# Side-chain edits to a minibinder against a DUF4258 domain-containing protein

Target, a DUF4258 domain-containing protein from Gemmatimonadota: MGFSEAKRVVVAALRKGNFEHEARETLAEKNLLAVGDVDASEVAGLVLKTRSEDYGESPHHWDQSVVVHTFTPTVREERWYIKVYFVETDGEDRKAMFISVHRAGD

Starting binder, 78 residues: SEEFKRELRERFEEFMEFVKRRGKRRDRELYEKYAREFERLVEEGKWVALQYLLQRILREFGIDERFFFRFFRDLFPQ

Predicted starting complex, target first:
């Protein structure tokens, strides 16, 4: 899945509410979307503003068959760090699983 | 590895015993369904999907999803 497709699919998942969050003990610090400090519309906007040079892919650290998509846009002088992957469900749409949604400089 | 799978199965048994005691509902059919899904994902080596299943089980039975770490933290390095 390339940058343009990843951006489109992540934004669609956010707009449809078809997302959940990876379990973490430090959730409040690493995933502002999961704790409600930012909303899905704001995160979709951050993803949309991500340039191709601010996008990356890497394998998930415990399941190397899963691709993790990283978006690091700078918006209003704040660098954001957004990490997300997809899990298969019974339906057509894969569910987006957010690992990180926070400012990268913090 | 077969040792990792064996440990996962042992932890899942402990986990489901906890879910049966702590959960806000009792549903033998649902316990059996999740056990089958768990075994399939272990055999296929789909570790992210497995983690998602375990989180879903906790949510379905009204248990705080952070309890995942009580049973599985050392098997899924961060």
């Amino acid at each position: 899945m390339g940058f343009s497709e990843a951006k489109r699919v992540v934004v669609a998942a956010l707009r449809k509410g078809n997302f959940e969050h990876e379990a973490r003990e430090t959730l409040a610090e690493k995933n502002l979307l999961a704790v409600g400090d930012v909303d899905a519309s704001e995160v979709a906007g951050l993803v949309l503003k991500t340039r191709s040079e601010d996008y990356g892919e890497s394998p998930h650290h415990w399941d190397q068959s899963v691709v993790v998509h990283t978006f690091t846009p700078t918006v209003r002088e704040e660098r954001w760090y957004i990490k997300v992957y997809f899990v298969e469900t019974d339906g057509e749409d894969r569910k987006a699983m957010f690992i990180s949604v926070h400012r990268a400089g913090d | 590895s077969e040792e990792f799978k064996r440990e996962l199965r042992e932890r899942f048994e402990e986990f489901m015993e906890f879910v049966k005691r702590r959960g806000k509902r009792r549903d033998r059919e649902l316990y059996e369904k999740y056990a089958r899904e768990f075994e399939r994902l272990v055999e296929e080596g789909k570790w992210v999907a497995l983690q998602y299943l375990l989180q879903r089980i906790l949510r379905e039975f009204g248990i705080d999803e952070r309890f995942f770490f009580r049973f599985f933290r050392d098997l899924f390095p961060q």

The target site combined strand residues (Glu20, His21, Tyr85, Val87, Lys95, Met97) with loops, chiefly Glu22 to Glu25 and His60 to Asp63. The binder met it with helix 3, helix 4 and its C-terminal loop. All structures and binding effects here were model predictions, and experiments might show otherwise.

Each design was made from the best design so far, called the template, and compared with it. Every edit was in the binder.

## 1. p.Lys46Ser

Lys46, in the loop before helix 3, only grazed target Asp63. Predicted affinity was flat after the edit, and the template was retained. Serine made the same marginal contact, suggesting that the lysine's positive charge had gained little from the nearby carboxylate.

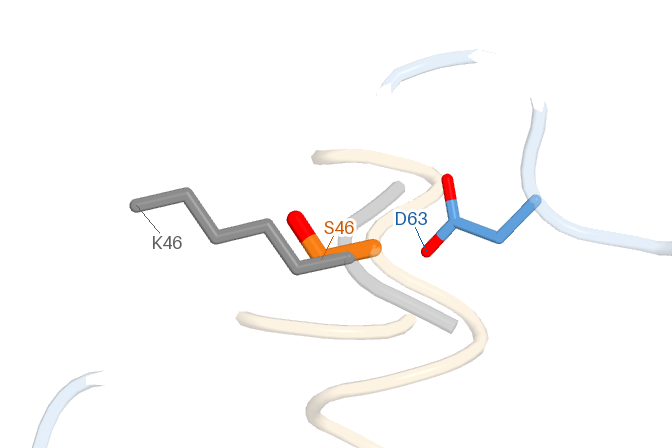
Binder edit p.Lys46Ser beside target Asp63, with the old side chain gray, the new one orange and target residues blue, as in all close-ups. Throughout, dashed lines are the polar contacts of just the one model drawn; the text follows the consensus of the predictions, so the two can differ.

## 2. p.Tyr52Thr + p.Gln78Met

Tyr52 in helix 3 hydrogen-bonded to target Glu20 and packed against Glu20, Val87, Lys95 and Met97. The terminal Gln78 lightly touched target His61 and Trp62. Applied to the template, the edits disfavored predicted binding and were dropped.

The binder could not be placed reliably. Threonine has a hydroxyl but lacks tyrosine's reach and broad ring, a plausible cause, although the two edits were not separated.

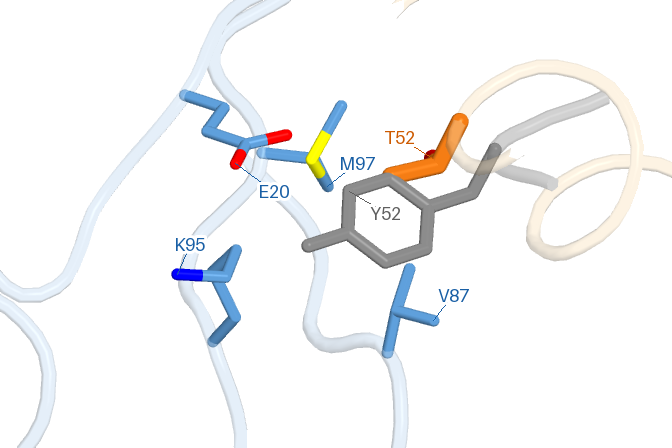
Edit p.Tyr52Thr with target Glu20, Val87, Lys95 and Met97.

## 3. p.Tyr52Asp + p.Gln55Gly

Tyr52 lay against the target strands around Glu20. One helical turn away, Gln55 hydrogen-bonded to the backbone of target His21 and Ala23 and packed on Ala23. The variant showed reduced predicted binding and was discarded.

No dependable complex emerged. Aspartate would bring negative charge toward target Glu20, while glycine removes the bonding amide and tends to destabilize helices. Either could have contributed.

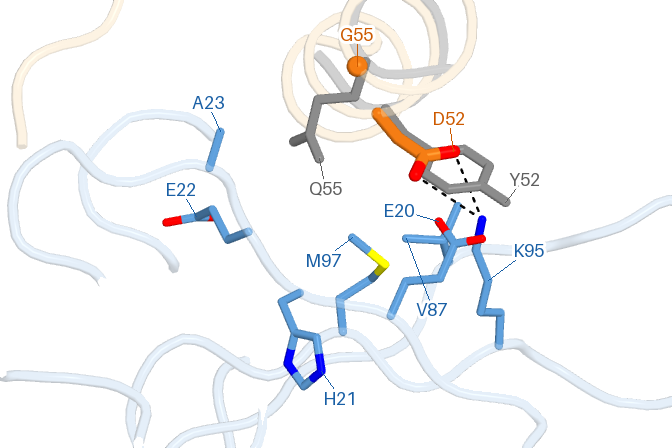
Edits p.Tyr52Asp + p.Gln55Gly with target Glu20 to Ala23, Val87, Lys95 and Met97.

## 4. p.Gln51Glu + p.Pro77Phe

Gln51 in helix 3 packed on target Trp62, and Pro77 in the C-terminal loop made a backbone hydrogen bond to target His61. When binding was modelled, the result was a loss relative to the template, which stayed in place.

The bound arrangement was uncertain. A new charge near target Glu22 may have been unfavorable, or the loop may have needed proline's rigidity.

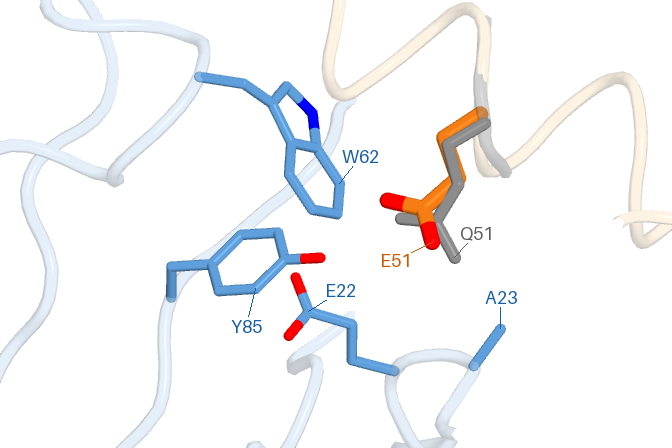
Edit p.Gln51Glu with target Glu22, Ala23, Trp62 and Tyr85.

## 5. p.Gln51His

Gln51, resting against target Trp62, was now changed alone. Predicted affinity went up, and this design became the template.

His51 still packed on Trp62, which also gained packing from binder Val48 and a backbone hydrogen bond from binder Pro77. Hydrogen bonds were lost between the Val48 backbone and target Asp63, and between binder Gln55 and the target His21 backbone. The compact histidine may have let the binder settle more closely around the tryptophan.

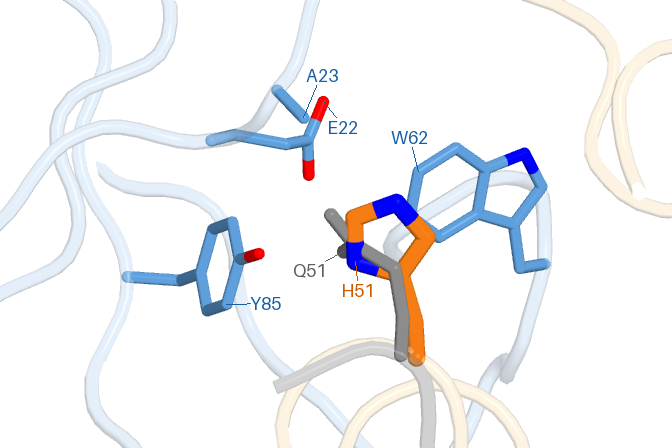
Edit p.Gln51His with target Glu22, Ala23, Trp62 and Tyr85.

## 6. p.His51Asn

His51 presented an imidazole ring to target Trp62. Applied to the template, the edit was predicted to be binding-neutral, so histidine was kept. Asparagine also packed on Trp62, implying that aromaticity was unnecessary. Both residues carry a flat polar group closer to the backbone than glutamine does, which may be what suited this position.

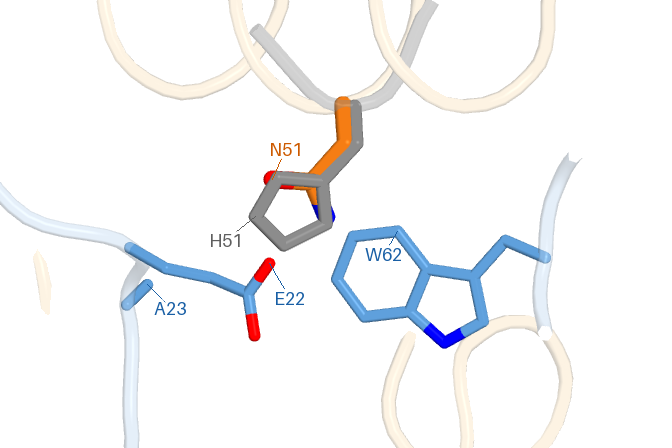
Edit p.His51Asn with target Glu22, Ala23 and Trp62.

## 7. p.Arg59Met

Arg59 in helix 3 formed a salt bridge with target Glu20. The variant showed essentially unchanged predicted binding and was not adopted. Methionine made no persistent target contact, so the bridge appeared dispensable. Exposed ion pairs often yield little because water solvates both partners well.

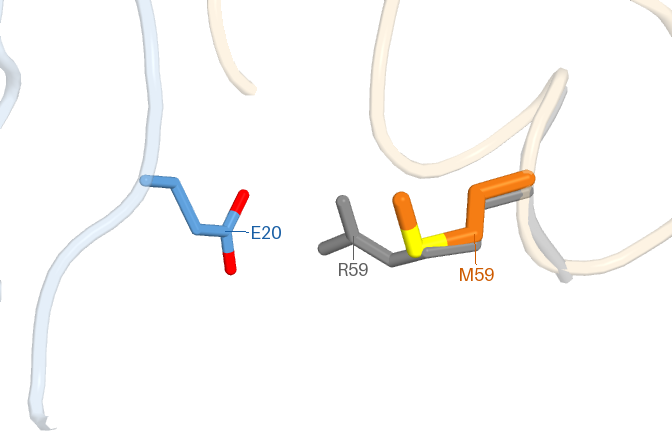
Edit p.Arg59Met with target Glu20.

## 8. p.Ala49Arg + p.Asp64Pro

Neither Ala49 in helix 3 nor Asp64 in the following loop had a stable target contact. Modelled binding showed a gain over the template, and both edits were carried forward.

Arg49 hydrogen-bonded to the backbone of target Glu88, beyond alanine's reach. Pro64 stayed off the target but may have stiffened the turn into helix 4. Their individual contributions were unresolved.

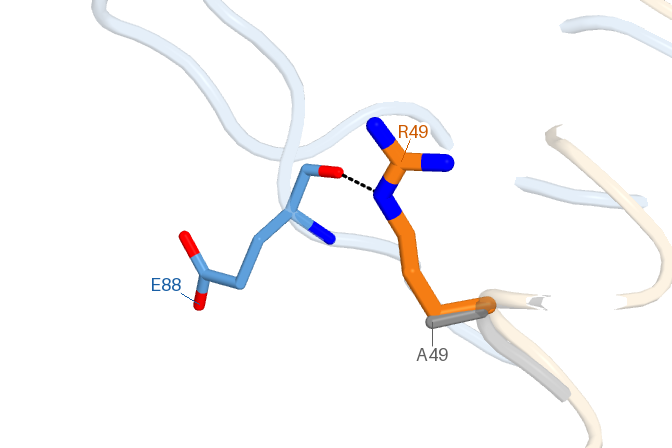
Edit p.Ala49Arg with target Glu88.

## 9. p.Arg56Ala + p.Phe69Leu

Arg56 in helix 3 had no lasting target contact, whereas Phe69 in helix 4 packed on target Ala23, Arg24 and Glu25. Predicted affinity fell sharply, and the template was retained.

Ala56 made no steady contact, and Leu69 kept Arg24 and Glu25 but lost Ala23. Binder His51 gained packing on target Glu22, while Tyr52 lost both its hydrogen bond and its packing with target Glu20. The smaller leucine may have shifted the interface, though a structural role for Arg56 was also possible.

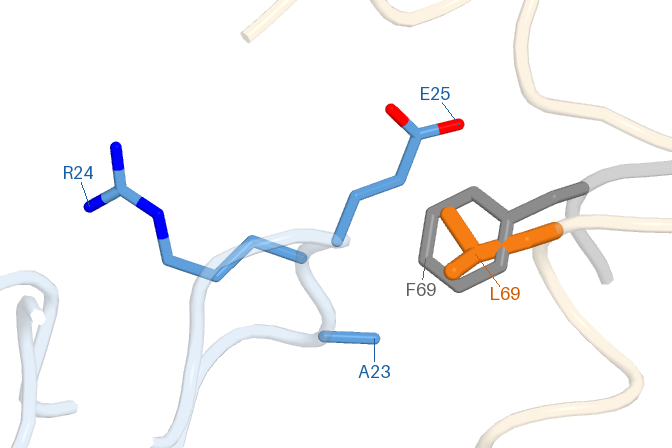
Edit p.Phe69Leu with target Ala23, Arg24 and Glu25.

## 10. p.Glu65Met + p.Phe76His

Glu65 in helix 4 packed on target Ala23, and Phe76 in the C-terminal loop packed on target Trp62. Applied to the template, the edits strongly disfavored predicted binding and were dropped.

Met65 preserved its contact, but His76 only brushed Trp62. Binder Arg49 gained packing on target Glu88. However, backbone hydrogen bonds from binder Trp47 to target Asp63 and from Pro77 to target Trp62 disappeared, as did Gln78's packing on target Arg24. The smaller, more polar ring probably covered the tryptophan poorly, although it was not tested alone.

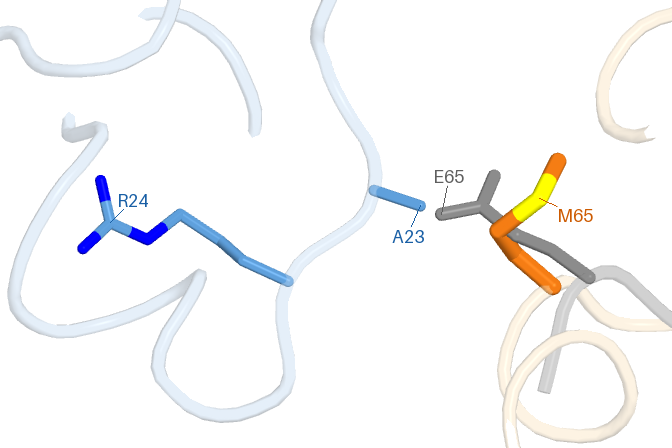
Edit p.Glu65Met with target Ala23 and Arg24.

## 11. p.Arg49Tyr + p.Pro77Ile

Arg49 hydrogen-bonded to the target Glu88 backbone, and Pro77 bonded through its own backbone to target Trp62. The variant showed greatly reduced predicted binding and was discarded.

Tyr49 kept the hydrogen bond and added packing on target Val87 and Glu88. Binder His51 also gained packing on target Glu22 and a bond to the Ala23 backbone. Yet Ile77 scarcely reached Trp62, Tyr52 lost its bond to target Glu20, and Gln78 left target Arg24. The added contacts apparently could not offset these losses, which could have stemmed from either edit.

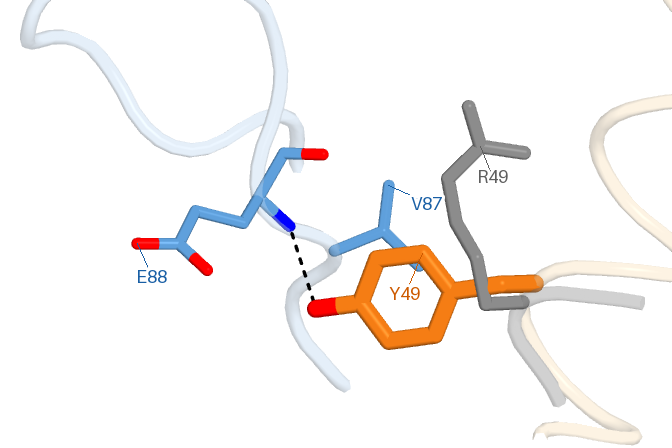
Edit p.Arg49Tyr with target Val87 and Glu88.

## 12. p.Glu44Arg + p.Phe68Leu

Glu44 in helix 2 and Phe68 in helix 4 both lacked steady target contacts. The computed result for binding was a gain over the template, and both edits were kept. Neither replacement engaged the target, so contacts did not explain the gain. Altered surface charge or internal helix packing might have been responsible.

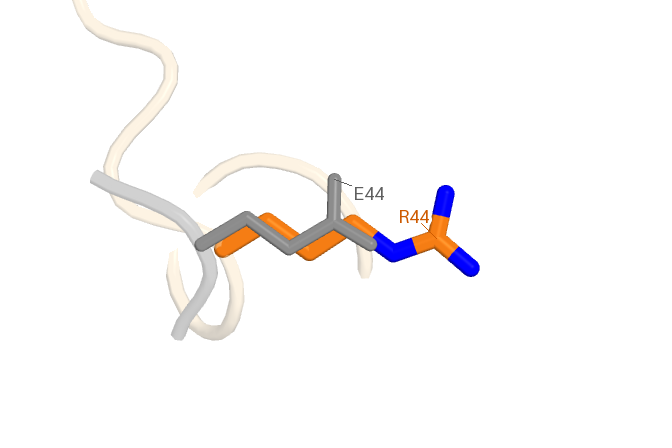
Edit p.Glu44Arg, with no target residue close enough to be drawn.

## 13. p.Arg73Val + p.Phe76Leu

Arg73 in helix 4 packed on target Glu25 and formed a salt bridge with it, while Phe76 lay against target Trp62. Predicted affinity dropped steeply, and the template stood.

No reliable binding geometry was obtained. Valine cannot form the salt bridge and leucine has no aromatic face, so both contacts may have suffered. This pair could not apportion the loss.

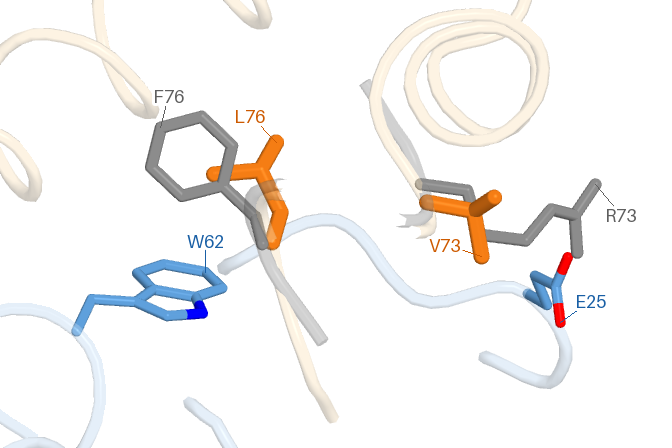
Edits p.Arg73Val + p.Phe76Leu with target Glu25 and Trp62.

## 14. p.Phe69Leu + p.Pro77Ile

Phe69 covered target Ala23 to Glu25, and the Pro77 backbone hydrogen-bonded to target His61 and Trp62. Applied to the template, the edits heavily disfavored predicted binding and were not kept.

Leu69 again lost Ala23, and Ile77 had no sustained contact. Binder Phe76 gained a backbone bond to target Trp62, but Gln55 and Gln78 lost packing on target Glu22 and Arg24, respectively. Isoleucine also has a backbone carbonyl, so proline's likely role was to hold that acceptor in position. Both edits had appeared in earlier large predicted losses, but neither was isolated.

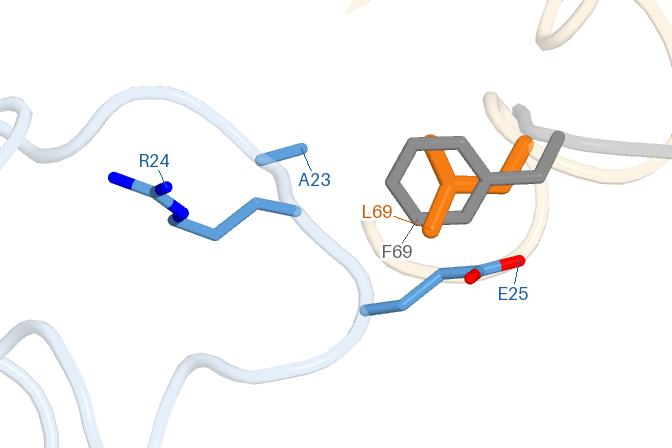
Edit p.Phe69Leu with target Ala23, Arg24 and Glu25.

## 15. p.Lys33Arg + p.Phe76Ile

Lys33 in helix 2 made glancing contact with target Asp90, and Phe76 packed on target Trp62. The variant showed much weaker predicted binding and was set aside.

Arg33 had no steady contact. Ile76 still packed on Trp62, and binder His51 gained packing on target Ala23, but Pro77 lost its bond to Trp62 and Gln78 its packing on target Arg24. The branched isoleucine may have displaced the loop, though the edit at position 33 could not be excluded.

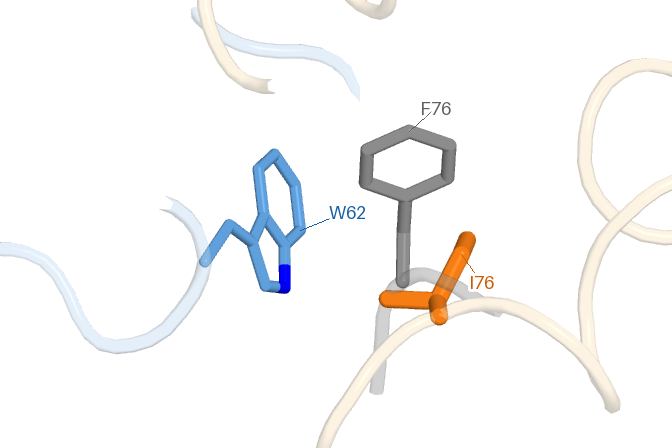
Edit p.Phe76Ile with target Trp62.

## 16. p.Ala35Glu + p.Lys46Ala

Ala35 in helix 2 had no persistent target contact, and Lys46 only skimmed target Asp63. Modelled binding came out ahead of the template, and this design replaced it.

Glu35 stayed off the target and Ala46 remained marginal, leaving the gain unexplained by contacts. Together with the neutral serine edit, this suggested that lysine was not needed at position 46.

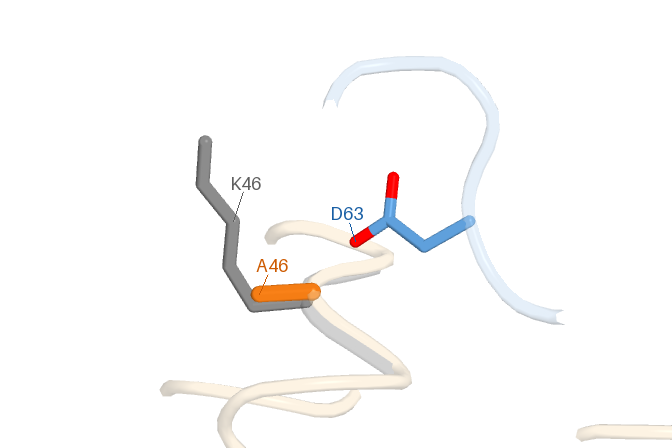
Edit p.Lys46Ala with target Asp63.

## 17. p.Tyr52Leu + p.Gln78Lys

Tyr52 hydrogen-bonded to target Glu20 and packed on Glu20, Val87, Thr89, Lys95 and Met97. Gln78 now packed on and hydrogen-bonded to target Arg24. Predicted affinity went far down, and the template was retained.

The complex could not be modelled with confidence. Leucine supplies hydrophobic bulk without tyrosine's ring or hydroxyl, and lysine would bring positive charge toward Arg24. Both were plausible liabilities.

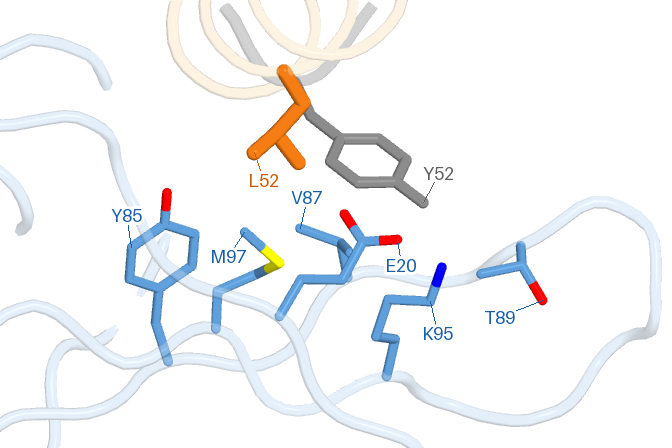
Edit p.Tyr52Leu with target Glu20, Tyr85, Val87, Thr89, Lys95 and Met97.

## 18. p.Phe76Leu

Phe76, packed against target Trp62, was changed alone. Applied to the template, the edit strongly disfavored predicted binding and was dropped.

No trustworthy placement was found. This edit was thus sufficient for a large predicted loss, so design 13 revealed little about Arg73. With the histidine and isoleucine results, it suggested a need for a large, flat, nonpolar ring.

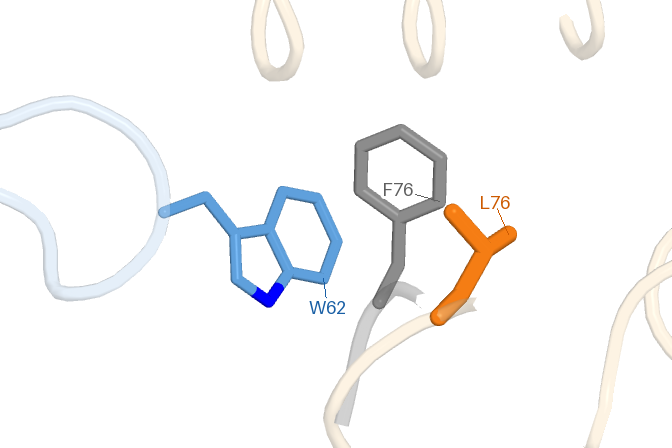
Edit p.Phe76Leu with target Trp62.

## The best design and what the target favored

Design 16 was the best overall, with a confidently modelled interface and far better predicted binding than the start. It carried p.Ala35Glu + p.Glu44Arg + p.Lys46Ala + p.Ala49Arg + p.Gln51His + p.Asp64Pro + p.Phe68Leu.

Final binder: SEEFKRELRERFEEFMEFVKRRGKRRDRELYEKYEREFERLVERGAWVRLHYLLQRILREFGIPERFLFRFFRDLFPQ

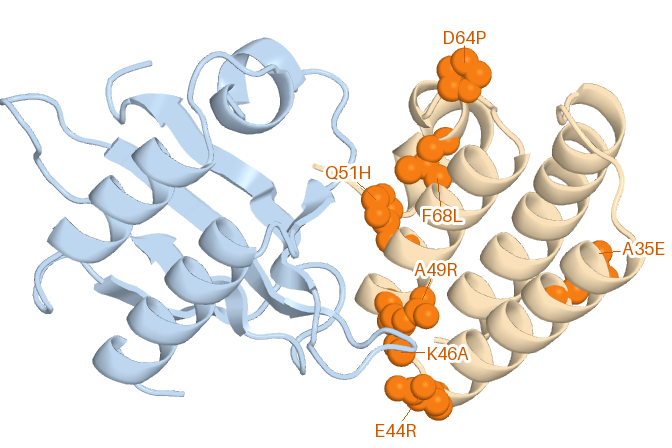
The whole final complex, with the target pale blue, the binder pale orange and side chains that differ from the start as orange spheres.

The predictions favored a binder that enclosed target Trp62, using phenylalanine at position 76 and a compact polar residue, histidine or asparagine, at 51. These preferences were supported by single edits. Binder Trp47 and Val48 completed the enclosure but were never varied.

Paired edits gave less direct support for tyrosine at 52, spanning the target strands and bonding to Glu20, for phenylalanine at 69 over target Ala23 to Glu25, and for proline at 77 beside target His61 and Trp62. Binder Gln55, Arg73 and Gln78 supplied polar contacts of unresolved individual value, and Arg49 reached the target Glu88 backbone in an improved design. Lys46 and the Arg59 salt bridge appeared dispensable.

Overall, the predictions favored preserving the aromatic contacts and the shape of the C-terminal loop while varying the periphery. They argued against smaller or aliphatic replacements at 52, 69 and 76, against giving up Pro77, and against treating added contacts as proof of improvement.